The target is a helix-turn-helix domain-containing protein from Rhizobium.

Target sequence: MRDPLYTAVGEAIRRKREARALSQAALAKRVNLSRTSITNIESGTQALPLHNFLAIAEALSAEPAELLPNTREETRRPVKSSNSPWFEELLGKLGSEPGRDS

Starting minibinder: MSKKIKAEVAIAYVMLDFLREQVKKGRNVEKSLKEIRKDLERVMKKVAKEDGELARKMKEEFKEFFDEVEKRLKR

The two are predicted to dock like this:
Amino acid sequence: MRDPLYTAVGEAIRRKREARALSQAALAKRVNLSRTSITNIESGTQALPLHNFLAIAEALSAEPAELLPNTREETRRPVKSSNSPWFEELLGKLGSEPGRDS
Amino acid sequence: MSKKIKAEVAIAYVMLDFLREQVKKGRNVEKSLKEIRKDLERVMKKVAKEDGELARKMKEEFKEFFDEVEKRLKR
Repeated sequence: MRDPLYTAVGEAIRRKREARALSQAALAKRVNLSRTSITNIESGTQALPLHNFLAIAEALSAEPAELLPNTREETRRPVKSSNSPWFEELLGKLGSEPGRDS
Repeated sequence: MSKKIKAEVAIAYVMLDFLREQVKKGRNVEKSLKEIRKDLERVMKKVAKEDGELARKMKEEFKEFFDEVEKRLKR
């Protein structure tokens, strides 16, 4: 049985790649992976380390959030743990760090 | 902290939150949970170089997250 995270991420990668008219081979070349790895990643049958996920998002000119599954499928809860106020603080730091405005 | 490190932290948190919901549905998340644990260890080393307090908070929160998910996965 395929992992639900990798299934969802793989589908999002495929959709974004197709929207940009890139072949699997072209994407693989951009991120220094084999075409077979891209095929397996898109189908959710291959593990996807975070550094590969980021490289793929960059190659697709996609924000990483565009490739992540929707975590609010039940209610409109934040993506944070219910017991983890530090995450809200972290997100604020990520969005408001003085080094960049964009 | 660099944009890449910030993105890695945020991505890992979203992935973990998703896995928690999937385990509630009875889904098997062992493969992705294992990979995210490895990635978070690497990321937290990078965060610790720039902000030790944040790295400590992340380690505590992620540990709690992993413990919760793994407990439910074994059911």

All structures and binding effects here are computed rather than measured, and may be mistaken.

## Design 1: position 22

Q: What does Q22→R do in the binder's first helix?

A: The design ranks far worse than the starting binder, our reference. Q22 rests against target P4, whereas with arginine no reliable binding pose emerges. A longer, charged side chain may fit poorly beside this proline.

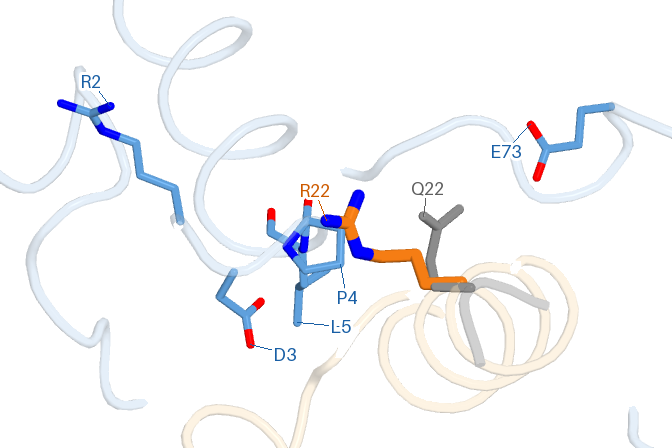
Q22→R overlaid on the reference pose near target R2, D3 and P4, with the old side chain gray, the new one orange and target residues blue. Throughout, dashed lines are the polar contacts of just the one model drawn; some don't hold up in repeat predictions, and the text doesn't count them.

## Design 2: position 17

Q: How does D17→L, also in helix 1, fare?

A: It is predicted to be neutral and is not kept. Aspartate grazes target T71, while leucine meets target L5 in a shifted pose. Binder A7, V9 and A10 gain hydrophobic contacts, but binder I11 leaves target L50, L54 and P64, so gains and losses may cancel.

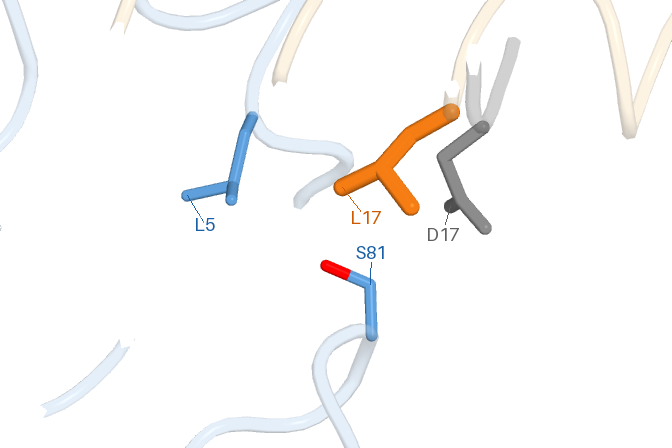
D17→L near target L5 and S81, with the old binder overlaid on the new pose.

## Design 3: positions 15, 21 and 65

Q: What follows from M15→Y and E21→Q in helix 1, with F65→P in helix 3?

A: Predicted affinity is about the same, and the reference stays. Tyrosine retains methionine's contacts with target L5 and L68, trading F53 for target V9, L50 and P69. Q21 and P65 newly brush target T71 and W86, respectively, while the pose shifts and binder M58 loses W86. The individual effects cannot be separated.

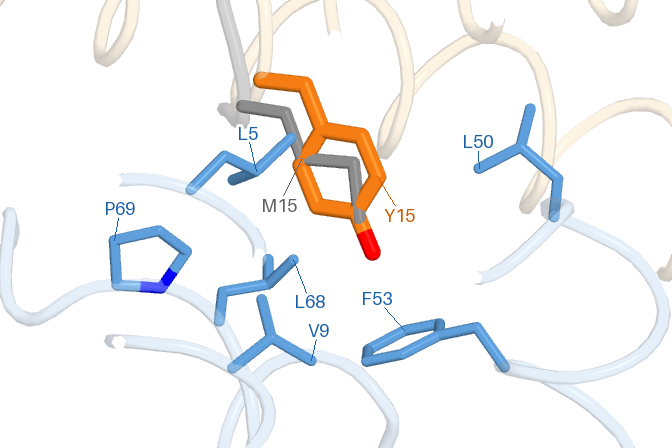
M15→Y among target L5, V9, L50, F53, L68 and P69.

## Design 4: position 8

Q: Does E8→Y in helix 1 make a difference?

A: It ranks about level and is set aside. Both side chains lie against target L50 and L54, and the ring adds H51. Binder V9 also reaches target W86, and binder K31 hydrogen-bonds to the target's T45 backbone. Glutamate's methylene groups may already cover the leucines adequately.

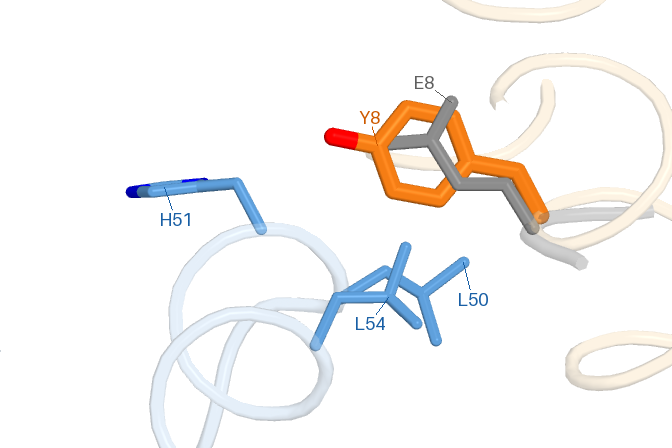
E8→Y beside target L50, H51 and L54.

## Design 5: position 36

Q: What happens with I36→Y in helix 2?

A: The modelled interaction gets much weaker, so the replacement is dropped. Isoleucine only skims target L5, and tyrosine finds no lasting partner on the target. The pose moves, taking binder E8 and I11 off target L54. Similar rearrangements are harmless in design 2, so contacts explain little; perhaps the ring disturbs the binder's own helix packing.

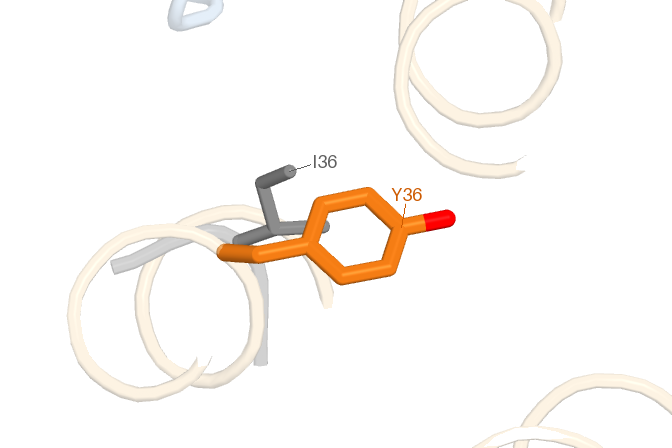
I36→Y with the old binder overlaid on the new pose and no target residue near enough to draw.

## Design 6: position 14

Q: What is the effect of V14→I in helix 1?

A: The replacement is predicted to be neutral, leaving the reference in place. Both branched side chains touch target L68, and the extra carbon finds no new partner.

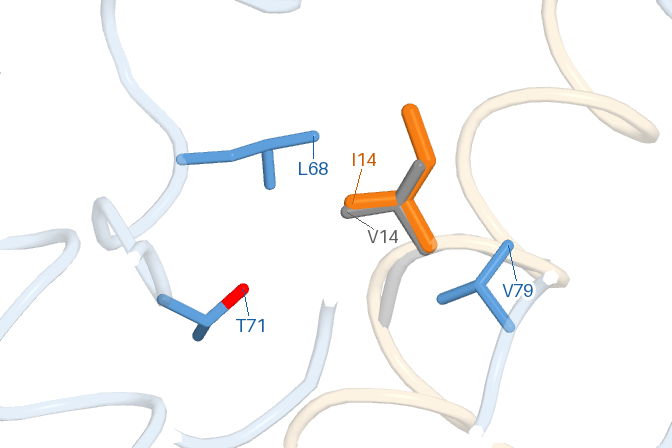
V14→I near target L68, T71 and V79.

## Design 7: position 35

Q: How does E35→Q in helix 2 turn out?

A: Predicted affinity is higher, and this becomes the reference. Glutamate touches target A47, while glutamine also reaches target Y6 and P49. A neutral amide is cheaper to bury than a carboxylate, which plausibly suits this largely nonpolar patch. Binder M58 loses target W86, and binder K31 bonds to the target's T45 backbone, although that bond comes with no net benefit in design 4.

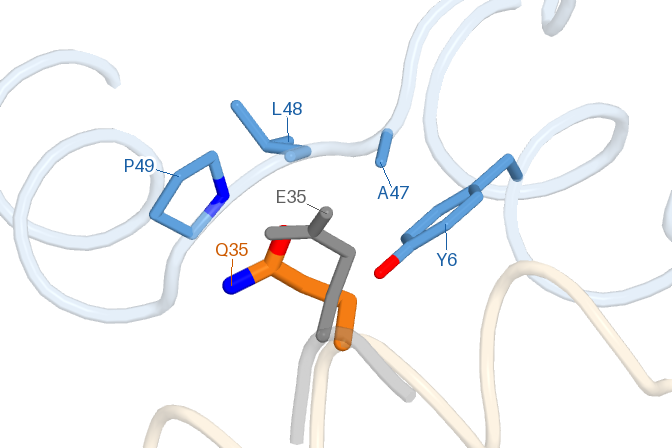
E35→Q beside target Y6, A47, L48 and P49.

## Design 8: position 64

Q: What comes of E64→W in helix 3?

A: The ranking hardly moves, and glutamate stays. Neither residue holds a contact with the target, so the large ring apparently has nothing to cover.

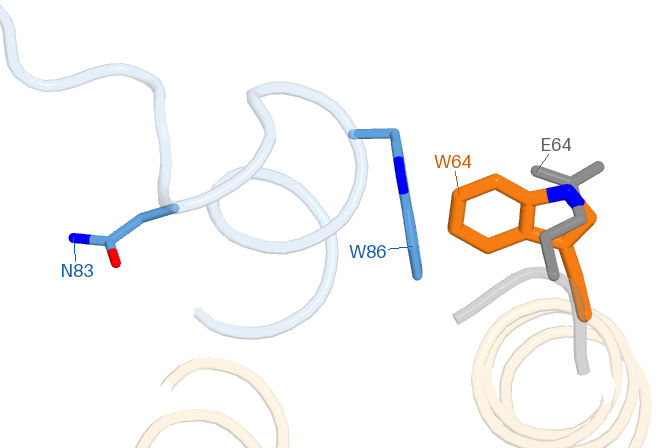
E64→W with target N83 and W86.

## Design 9: position 9

Q: And V9→M, back in helix 1?

A: Predicted affinity is essentially unchanged, so valine remains. In the reference it touches target L94, whereas methionine touches L90, one turn along the same target helix. This looks like an even exchange of hydrophobic partners.

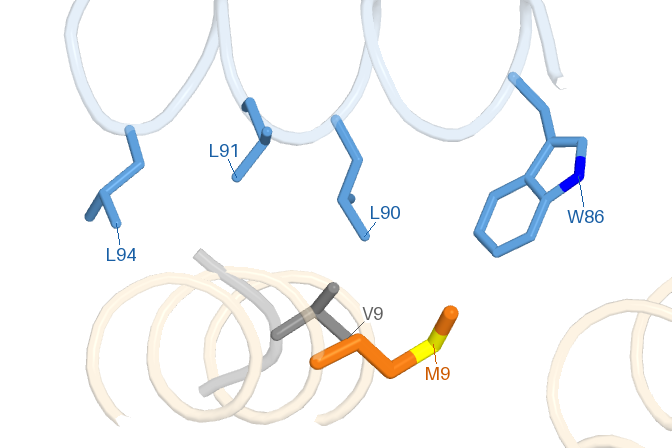
V9→M near target W86, L90, L91 and L94.

## Design 10: position 17

Q: What does D17→L do in a binder carrying Q35?

A: Here it is predicted to be beneficial and joins the reference. Aspartate has no stable target contact, while leucine settles against target E74 as the pose shifts. Removing a negative charge near that glutamate may help, and leucine favors helices. Yet the same replacement is neutral in design 2, where it meets target L5, so its value seems to depend on background and pose.

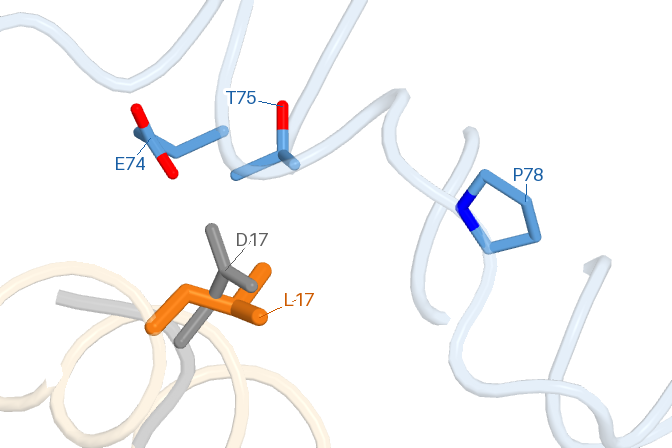
D17→L near target E74, T75 and P78.

## Design 11: positions 29, 35 and 39

Q: What about V29→K in the loop before helix 2, with Q35→S and D39→M in that helix?

A: The combination is predicted to be strongly deleterious and is discarded. In the reference, V29 covers target P4, Q35 spans target Y6, A47 and P49, and D39 hydrogen-bonds to the target's L50 backbone. The new design has no dependable pose. Methionine's side chain cannot replace that bond, serine is short and lysine adds charge, but no single replacement can be blamed.

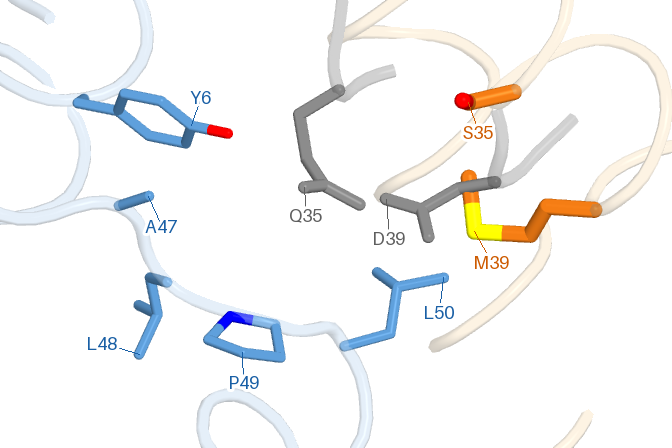
D39→M and Q35→S near target Y6, A47, P49 and L50.

## Design 12: position 32

Q: Where does S32→R in helix 2 lead?

A: It ranks far worse, and serine is retained. S32 nestles against target L5 and Y6 and hydrogen-bonds to target D3, including through the backbone. With arginine, the binder cannot be placed with confidence. Although it could in principle pair with aspartate, it is probably too large for such a close approach.

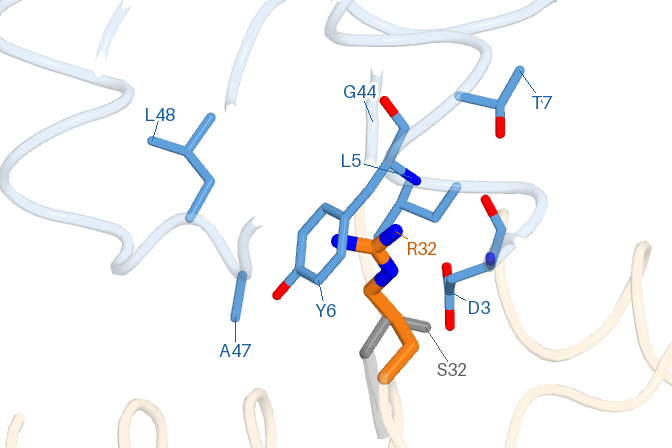
S32→R overlaid on the reference pose near target D3, L5, Y6 and A47.

## Design 13: position 14

Q: How does V14→Y in helix 1 compare?

A: The modelled interaction is about as strong, and the reference holds. Valine sits against target L68, while tyrosine only brushes L68 and L91. The pose adjusts, bringing binder M1 to target L90 and binder K57 to target W86, which may offset the looser fit.

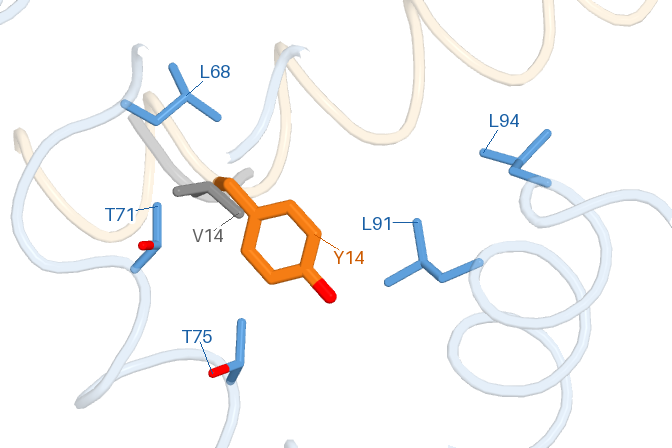
V14→Y near target L68, T71, L91 and L94.

## Design 14: positions 9, 12 and 54

Q: What results from V9→E and A12→V in helix 1, plus L54→F in helix 3?

A: Predicted affinity is much lower, and none is kept. In the current reference, binder V9 touches target F87, A12 grazes target L50, and binder L54 has no persistent target contact. The replacements leave no trustworthy pose. A charge against a hydrophobic surface is one suspect, but crowding by valine or phenylalanine is also possible.

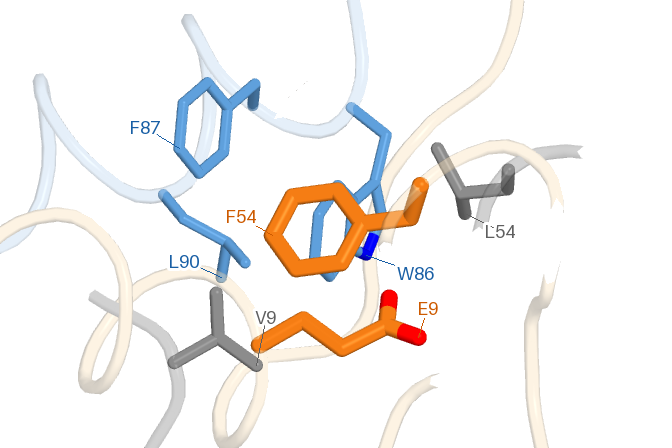
V9→E and L54→F overlaid on the reference pose near target W86, F87 and L90.

## Design 15: positions 11, 30 and 65

Q: What do I11→V, E30→H and F65→L, one in each helix, do together?

A: The modelled interaction gets stronger, and all three enter the reference. Valine keeps target L50 and F53, exchanging target L54 and P64 for L68. Position 30 just grazes target D3 before and after, and position 65 still lacks a steady target contact. In the shifted pose, binder E61 gains target W86 and binder Q35 loses target Y6. Smaller hydrophobic residues might seat the helices better, or losing a charge near D3 might help; neither idea is tested alone.

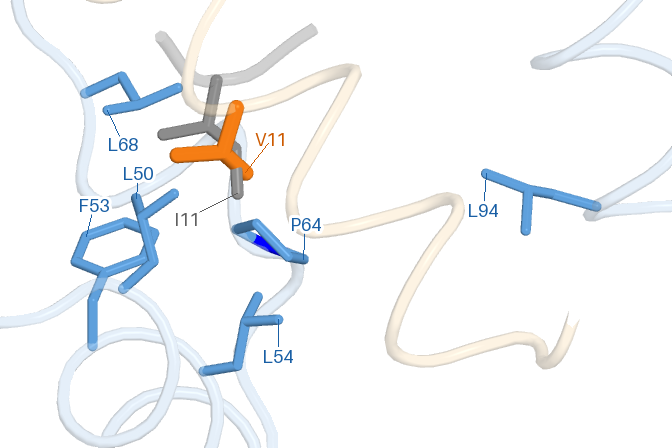
I11→V among target L50, F53, L54, P64 and L68.

## Design 16: positions 4, 14 and 31

Q: How do K4→R and V14→K in helix 1 fare with K31→R in helix 2?

A: The set is predicted to be neutral and is not adopted. Position 4 moves from target H51 to light contact with target L54 and E58. K14 still touches target L68, presumably through its hydrocarbon stem. R31 keeps target D3, Y6 and A47 but loses the T45 backbone bond, and binder E61 slips off target W86 as the pose shifts.

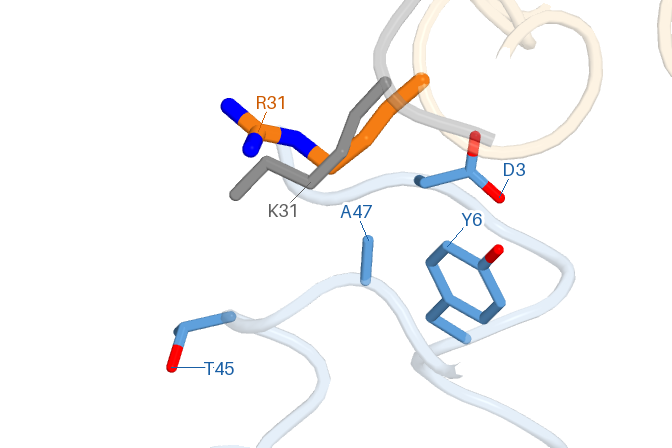
K31→R beside target D3, Y6, T45 and A47.

## Design 17: position 13

Q: What does Y13→K change in helix 1?

A: The design ranks much the same, so tyrosine stays. Lysine preserves the contact with target F87 and adds a hydrogen bond to target S84. An aromatic ring seems unnecessary here, and the new bond may merely replace one to water.

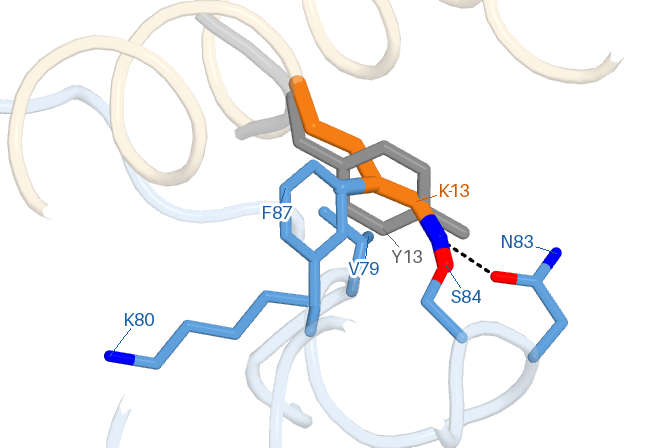
Y13→K near target K80, N83, S84 and F87.

## Design 18: position 31

Q: What does K31→R do alone?

A: Predicted affinity holds steady, and lysine remains. Arginine keeps target D3, Y6 and A47 and, this time, the T45 backbone bond, although binder E61 again loses its packing against target W86. Either long, positive side chain appears to suit this site.

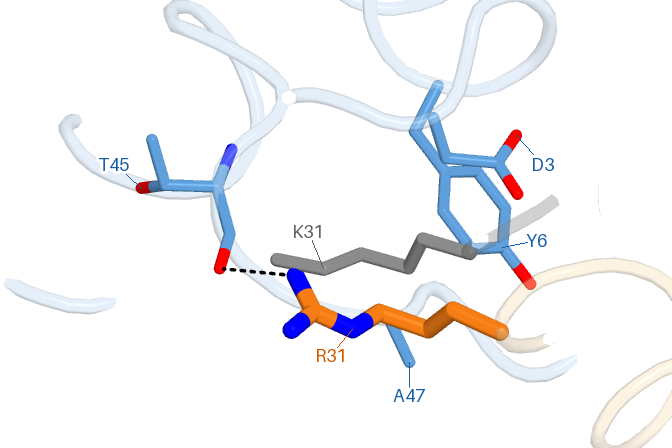
K31→R with target D3, Y6, T45 and A47.

## What the predictions favor

Design 15 is the best overall. It carries I11→V, D17→L, E30→H, E35→Q and F65→L, ranks far better than the start, and has a confidently predicted interface.

Its sequence: MSKKIKAEVAVAYVMLLFLREQVKKGRNVHKSLKQIRKDLERVMKKVAKEDGELARKMKEEFKELFDEVEKRLKR

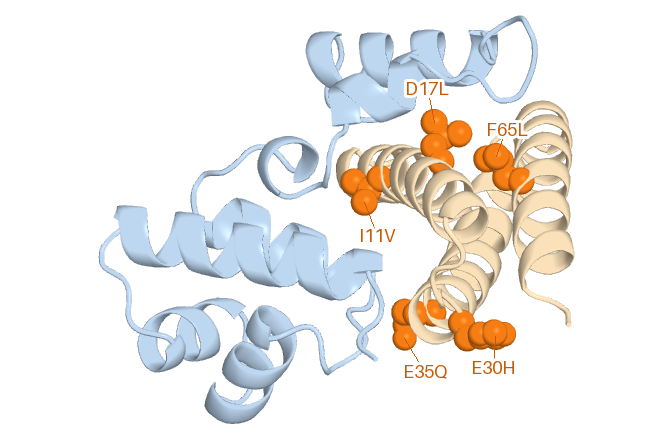
The final complex, with the target pale blue, the binder pale orange and side chains that differ from the start as orange spheres.

The predictions favor a largely hydrophobic face on binder helix 1, with V11, M15, F18 and L19 covering the target patch formed by P4, L5, L50, F53, L68 and P69. Binder V9, Y13, M58 and F62 meet target W86, F87 and L90. Valine or methionine serves at binder position 9, and positions 8, 13 and 14 tolerate varied side chains without benefit. Leucine at 17 is favored in the Q35 background.

Helix 2 supplies the polar fit: lysine or arginine at 31, a small serine at 32 bonding to target D3, and neutral glutamine at 35 beside target A47 and P49. D39, bonded to the target's L50 backbone, looks worth keeping, though it is never varied alone.

The predictions disfavor arginine at binder positions 22 and 32 and tyrosine at 36. They also caution against charge at 9 or 29, although that evidence comes only from combined replacements.